# Changing a minibinder against a rhodanese domain-containing protein

The target is a rhodanese domain-containing protein from Eggerthellales.

Target sequence: MAAQIVDAQFVRSHIGKLPIIDVRPAELYDEGHIPTAINVCVADFDRYGAEEADEFSKECRRHAFTEECPIIVYCQVGRHAKQACDLLEAEGYQHLYLYLGSFDDWASDPENPIEK

Starting binder sequence: SPGVSPEERERVIDEVKRLLPGERAREAIEILEAFSDEDWVAFMRLVERRGLLASLNNLLQVFEPDRRRQ

Predicted structure:
Amino acid sequence: MAAQIVDAQFVRSHIGKLPIIDVRPAELYDEGHIPTAINVCVADFDRYGAEEADEFSKECRRHAFTEECPIIVYCQVGRHAKQACDLLEAEGYQHLYLYLGSFDDWASDPENPIEK
Amino acid sequence: SPGVSPEERERVIDEVKRLLPGERAREAIEILEAFSDEDWVAFMRLVERRGLLASLNNLLQVFEPDRRRQ
């Protein structure tokens, strides 16, 4: 099952309604993120090799992001968000929304709220 | 209900062929042809904001196989 692509308008309308995962490094998250987003840096899990998906999904579940839950996933430009979606899909997540333009797109519109 | 018509999709695909070198165009077209109706809507909203070329480069960056996952 492939993640469904979503745009900024979808993300904006679901703040506070769907969980949002920011998979960027913590430094970028701390500089500004989409309201309500929780940070789980996917690149930190590269070192687990074959266990990468298992370890990443365990961390997501610690934040109550369960397999049945629709989840919005974003990063800076979308690449790491796709990686994160692939890992979660491999672990049985069924309702993943990949924000394609990610934070670069979000920040390009001054009407979009940013949390720090 | 608004969506991206088959006619609009074909116009986008024709423009991809003009904007990108052959292998990159083929890769982008394969991705776009696999898009659901909802994927097309989201992509075209990104195009409206960022332009087609920037959106295609973003798409290719996101959906390229990871050749060096380390």

Every structure and binding outcome here comes from prediction, and nothing has been measured.

Round 1. Problem: What happens when the binder takes D to Y at position 39, L to V at position 46 and L to D at position 59? Solution: Predicted affinity decreases sharply, and the starting design remains the parent sequence. The variant cannot be placed reliably on the target. In the parent, D39 hydrogen-bonds to the backbone of target I5, L46 rests against target L100, G101 and D105, and L59 grazes target L100. Disturbing any of these could be responsible.

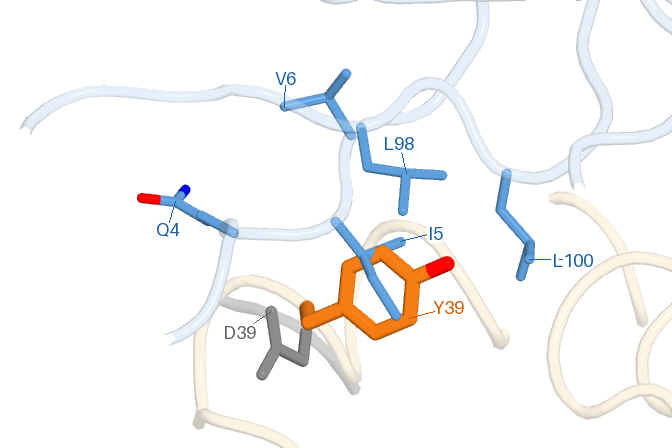
D to Y at position 39, overlaid on the parent's pose near target I5 and V6, with the old side chain gray, the new one orange and target residues blue. In every panel, a dashed line is a polar contact in that particular model; a bond that most other predictions lack is treated as absent in the text.

Round 2. Problem: How does the binder fare with E to R at position 10 and L to T at position 46? Solution: The pair is predicted to be beneficial and enters the parent sequence. Position 10 has no lasting target contact either way. The smaller T46 gives up leucine's packing and only brushes target D7, while binder L59 settles against target L100 and binder R45 loses its hydrogen bond to target Q9. Threonine may let the helices seat differently, though its effect is not isolated.

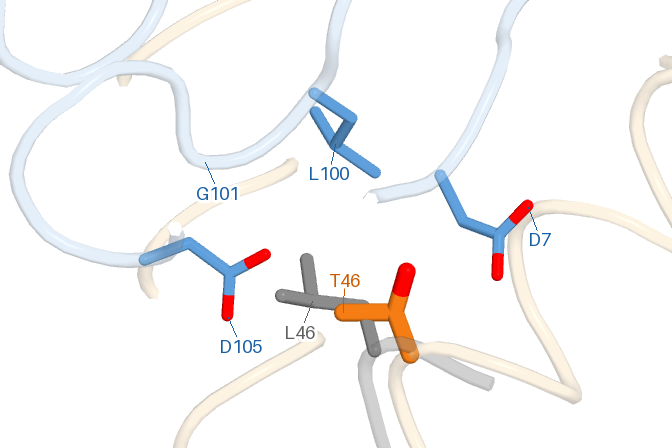
L to T at position 46, with target D7, L100, G101 and D105.

Round 3. Problem: What follows from F to L at position 35 and R to K at position 50? Solution: The modelled interaction gets weaker, so neither change is kept. The binder's loop residue F35 lies against target I5, a contact leucine does not maintain. K50 forms a salt bridge with target D105, where arginine simply packs. Lost hydrophobic contact may outweigh the new charge pair, but either change could be the cause.

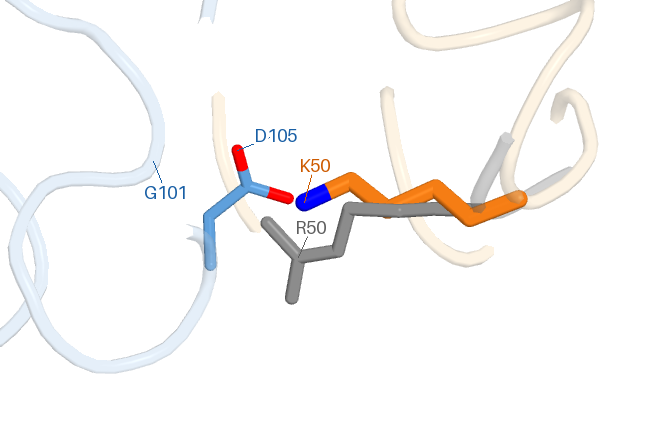
R to K at position 50, with target G101 and D105.

Round 4. Problem: What about L to H at position 59 and R to H at position 69? Solution: This is predicted to be strongly deleterious and is dropped. No dependable bound arrangement emerges. Binder R69 has no regular partner on the target, so the likelier cause is position 59, where a polar ring replaces a leucine nestled against hydrophobic target L100.

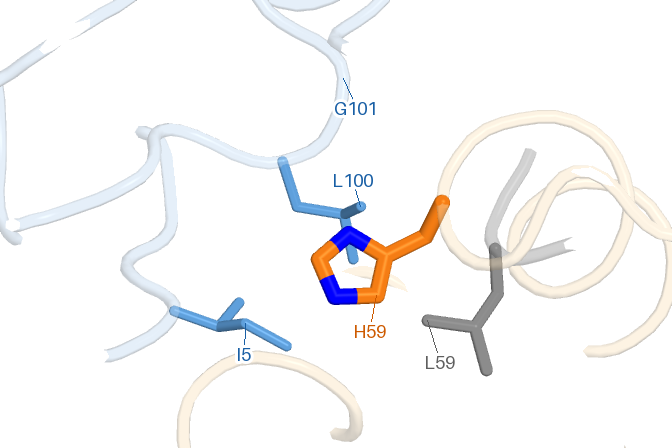
L to H at position 59, overlaid on the parent's pose near target I5, L100 and G101.

Round 5. Problem: What does F to M at position 35 do alone? Solution: It is predicted to impair binding severely, and the parent sequence stands. Methionine only skims target I5, where the ring packs. In the binder's fourth helix, N58 gains contact with target L100 but loses its hydrogen bond to the target V77 backbone, Q61 loses its backbone hydrogen bond to target R79, and V62 leaves L100. In this parent, the loop seems to influence how that helix sits.

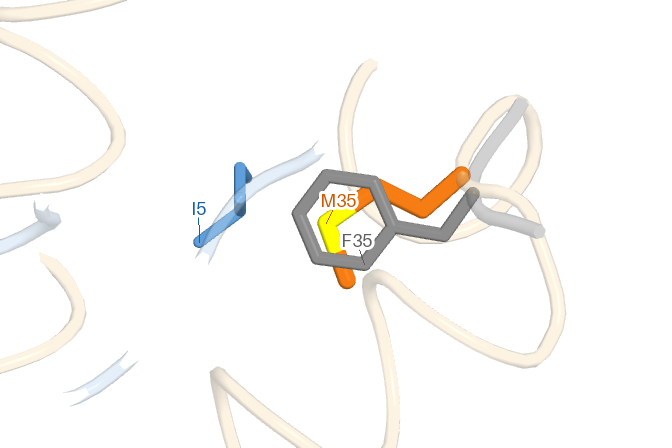
F to M at position 35, beside target I5.

Round 6. Problem: How does the interface respond to V to L at position 62? Solution: Predicted affinity decreases greatly, so valine stays. V62 fits against target G78, K82 and L100, while leucine trades K82 for L98. Binder R45 loses its salt bridge to target D7, and hydrogen bonds to target V77 and R79 disappear. The longer side chain plausibly nudges the binder out of position, despite being similarly hydrophobic.

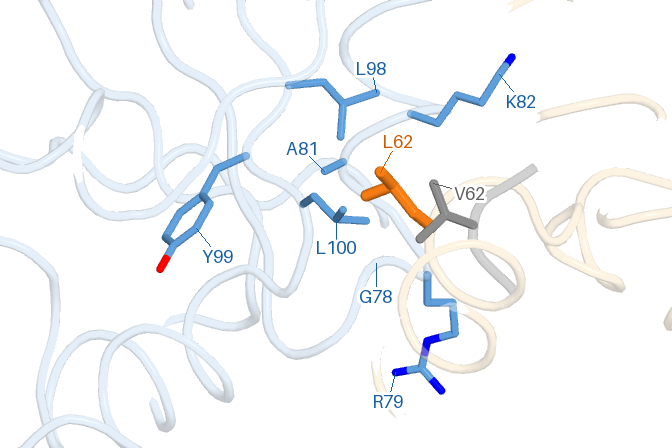
V to L at position 62, with target G78, K82, L98 and L100.

Round 7. Problem: What comes of F to W at position 63 and E to D at position 64? Solution: The modelled interaction gets much weaker, and both are discarded. Tryptophan meets target I5 and K82 just as phenylalanine does, and aspartate loses only a glancing contact with target R79. The contacts do not explain so large an effect.

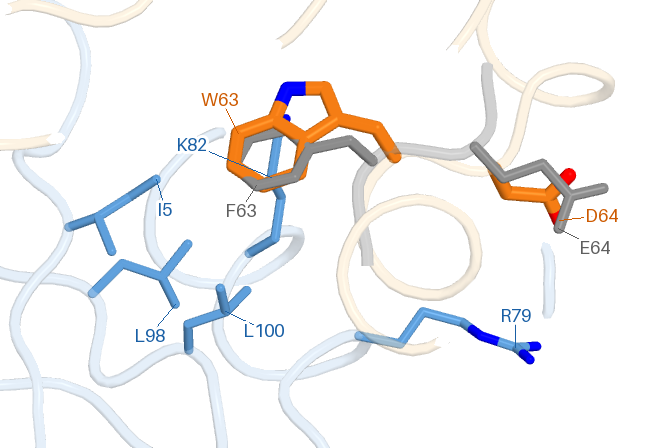
F to W at position 63 and E to D at position 64, with target I5, R79 and K82.

Round 8. Problem: What is the effect of D to E at position 66? Solution: It is predicted to be neutral and is not adopted. Binder D66 brushes target R79. The longer glutamate hydrogen-bonds to target Q83 but also approaches the negative charge of target D46, so attraction and repulsion may cancel.

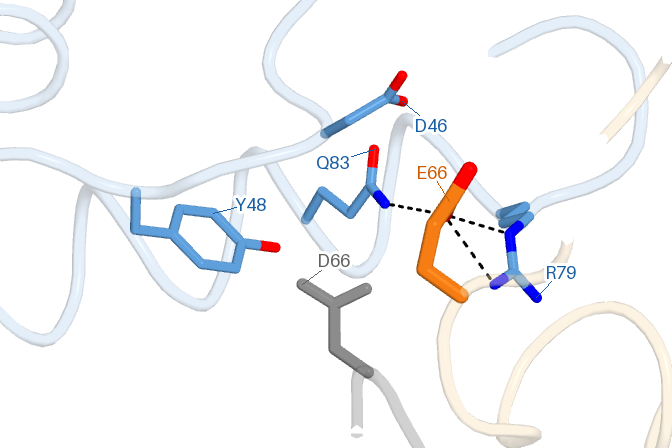
D to E at position 66, with target D46, R79 and Q83.

Round 9. Problem: Where does N to Y at position 58 lead? Solution: Predicted affinity increases, and Y58 joins the parent sequence. Asparagine hydrogen-bonds to the backbone of target V77 and G101. Tyrosine instead lies across target L100, G101, D104 and D105, hydrogen-bonding to D104 and the D105 backbone. Binder T46 now reaches target L100, binder V62 shifts from L100 to target L98, and binder Q61 loses its backbone hydrogen bond to target R79. Broader packing around L100 is a likely source of the gain.

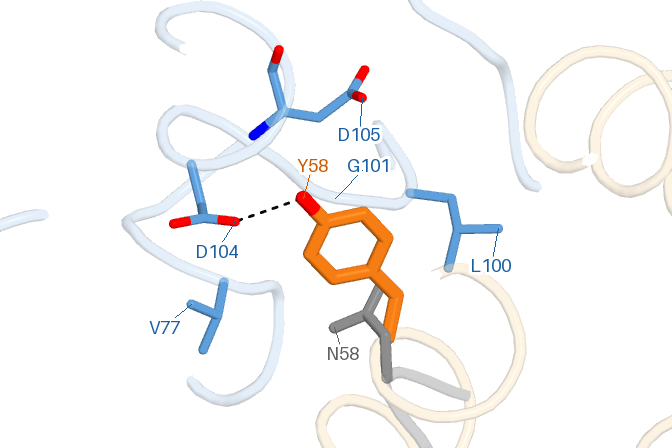
N to Y at position 58, with target V77, L100, G101, D104 and D105.

Round 10. Problem: With Y58 in the binder, what does D to E at position 66 do? Solution: Predicted affinity is about unchanged, and aspartate remains. A faint contact with target R79 gives way to no persistent contact, suggesting that this loop position contributes little.

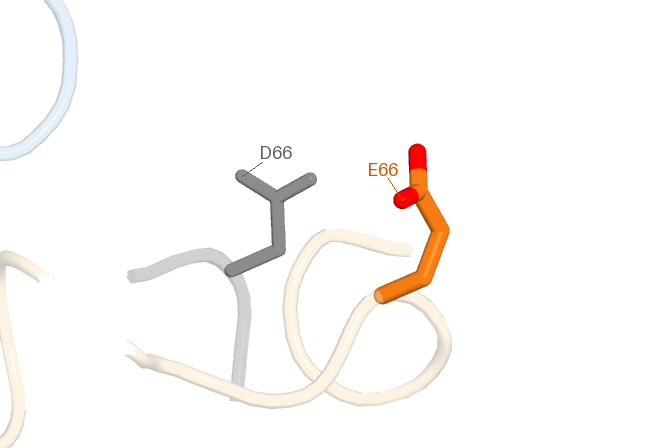
D to E at position 66, with the old binder overlaid on the new pose and no target residue near enough to draw.

Round 11. Problem: What results from D to L at position 39, R to P at position 45 and T to Y at position 46? Solution: The combination is predicted to impair binding greatly and is set aside. The complex has no trustworthy model. In the parent, these third-helix residues meet target I5, D7 and L100, respectively. Leucine's side chain cannot hydrogen-bond, proline tends to break helices, and tyrosine may crowd the interface, so each is a suspect.

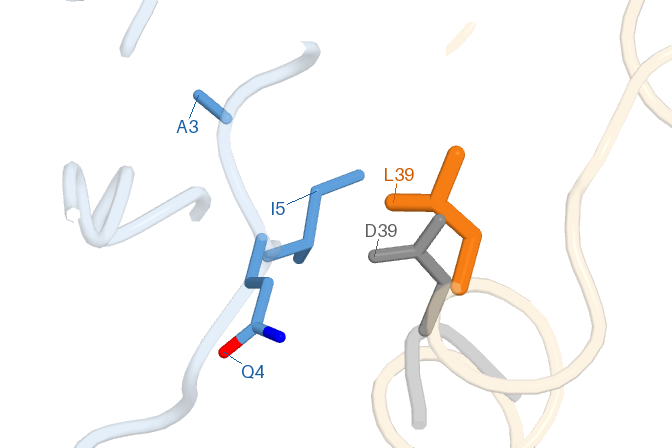
D to L at position 39, with target A3, Q4 and I5.

Round 12. Problem: How do F to M at position 35, Q to E at position 61 and E to G at position 64 fare together? Solution: They are predicted to improve binding, and all three pass into the parent sequence. E61 keeps glutamine's contact with target V77 and adds a salt bridge to target R79. M35 again only skims target I5, and position 64 has no stable contact before or after. The new charge pair is the most plausible explanation, although it is not tested alone. A change predicted to be deleterious in round 5 can thus be carried in a different background.

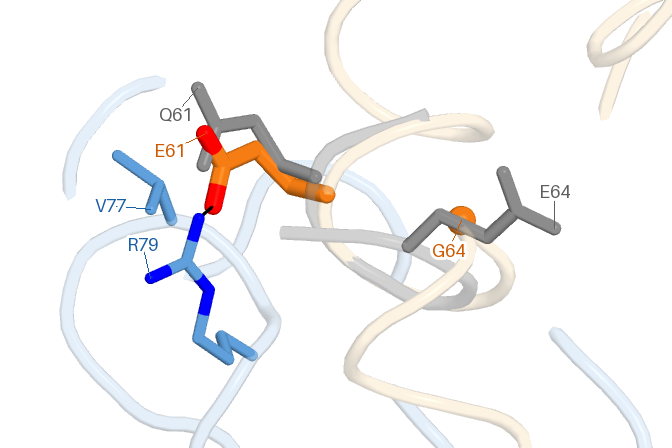
Q to E at position 61 and E to G at position 64, with target V77 and R79.

Round 13. Problem: What happens with R to E at position 50? Solution: Predicted affinity decreases steeply, so arginine is retained. R50 forms a salt bridge with target D105 and a hydrogen bond with target S108, whereas the variant finds no convincing placement. Glutamate is probably repelled by this acidic stretch of the target.

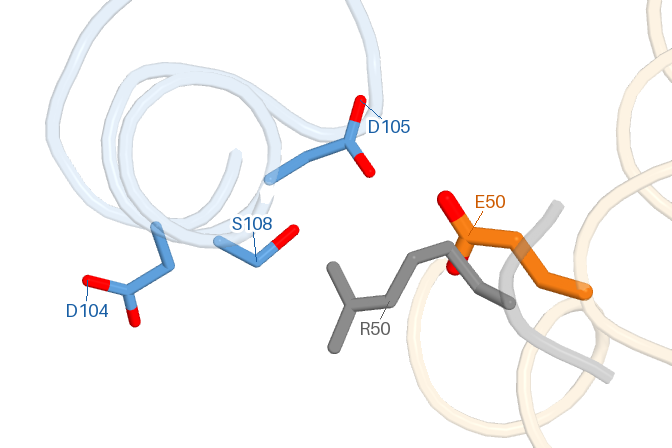
R to E at position 50, with target D104, D105 and S108.

Round 14. Problem: And D to A at position 39? Solution: This is predicted to be highly deleterious and is not kept. The binder's position on the target becomes uncertain. Alanine lacks the carboxylate with which D39 can accept a hydrogen bond from the target I5 backbone. Unlike rounds 1 and 11, this round isolates the position, pointing to the aspartate as an anchor.

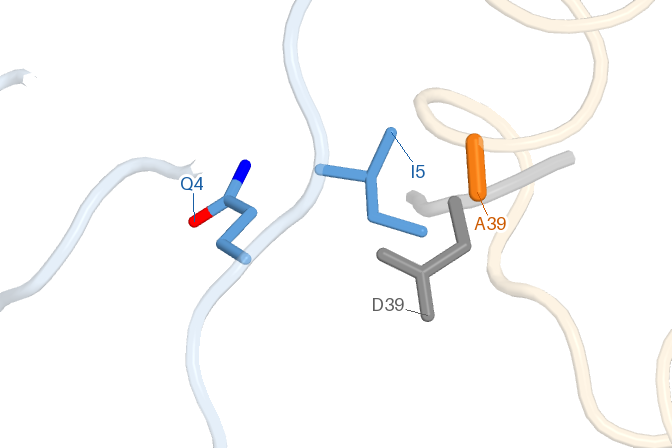
D to A at position 39, with target Q4 and I5.

Round 15. Problem: What does R to G at position 49 bring? Solution: The modelled interaction stays about as strong, and the parent sequence is unchanged. Glycine gives up the salt bridge to target D105. Binder R50 gains one with target D104 while losing its hydrogen bond to target S108, and the backbone of binder P65 hydrogen-bonds to target R79. These adjustments may make up the difference.

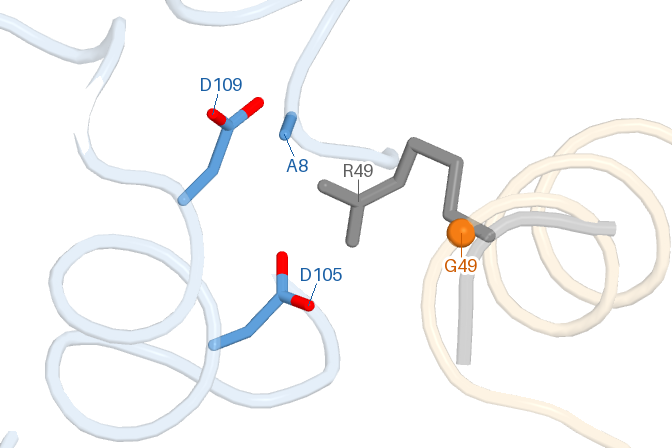
R to G at position 49, with target A8, D105 and D109.

Round 16. Problem: What if R to E at position 50 comes with R to L at position 69? Solution: The modelled interaction gets far weaker, and neither is carried forward. Again no reliable complex emerges without the bonds from R50 to target D105 and S108. Binder R69 has no consistent target contact, and round 13 suggests the charge reversal is enough to explain the result.

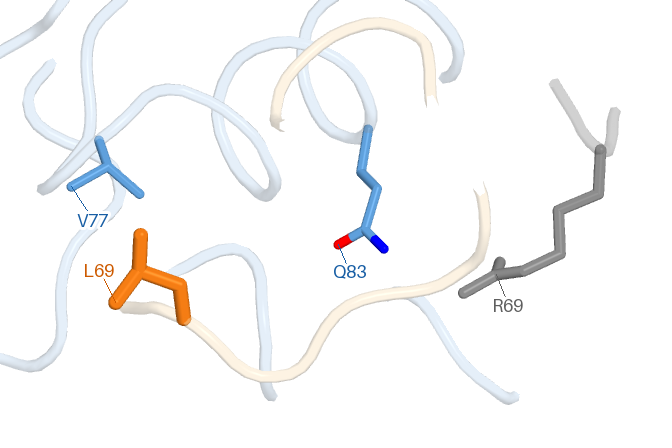
R to L at position 69, overlaid on the parent's pose, with target V77 and Q83.

Round 17. Problem: How does Y to M at position 58 compare? Solution: The change is predicted to be neutral, so tyrosine stays. Methionine still covers target L100, G101 and D105, but lacks tyrosine's hydrogen bonds and its contact with target D104. This suggests that packing matters more here than those polar bonds.

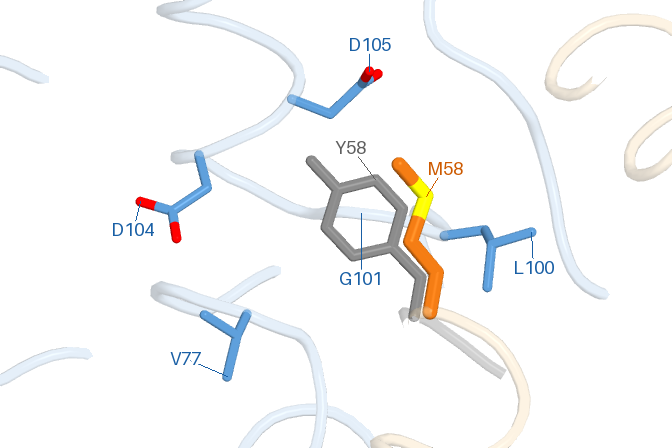
Y to M at position 58, with target L100, G101, D104 and D105.

The best design is the parent sequence from round 12, with a predicted affinity far above that of the start and a confidently modelled interface. Its new residues are R10, M35, T46, Y58, E61 and G64.

Final binder sequence: SPGVSPEERRRVIDEVKRLLPGERAREAIEILEAMSDEDWVAFMRTVERRGLLASLNYLLEVFGPDRRRQ

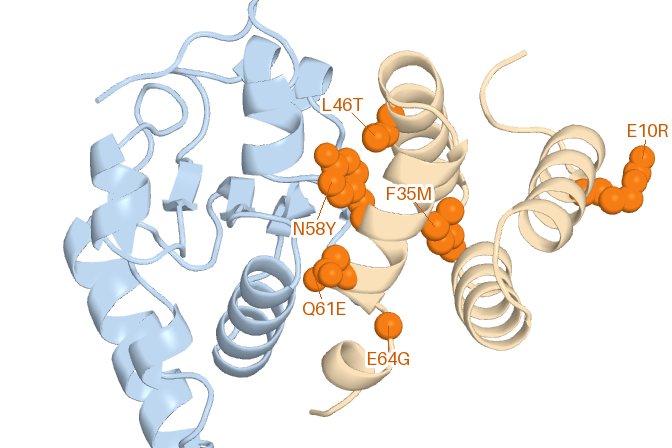
The final complex, with the target pale blue, the binder pale orange and side chains that differ from the start as orange spheres.

What does this target want from a binder? The predictions favor hydrophobic packing around target I5 and L100, flanked by matched charges. On the binder's third helix, they favor aspartate at position 39 to hydrogen-bond with the target I5 backbone, and arginine at position 50 to face acidic target D105. Binder E38, A42 and R45 line the target from Q4 to D7, and a compact threonine at position 46 fits beside target L100. The salt bridge from binder R49 appears dispensable.

On the fourth helix, the predictions favor a large side chain such as tyrosine or methionine at position 58 and leucine at position 59, both against target L100. They also favor valine at position 62 beside target G78, phenylalanine at position 63 against target I5 and K82, and glutamate at position 61 opposite target R79. The evidence for positions 46, 59, 61 and 63 is less direct, since those change only alongside others.

The predictions argue most clearly against removing the aspartate at position 39, placing a negative charge at position 50 and lengthening valine to leucine at position 62. Polar residues at position 59 and proline within the third helix also look risky, and methionine at position 35 needs judging in the sequence that surrounds it.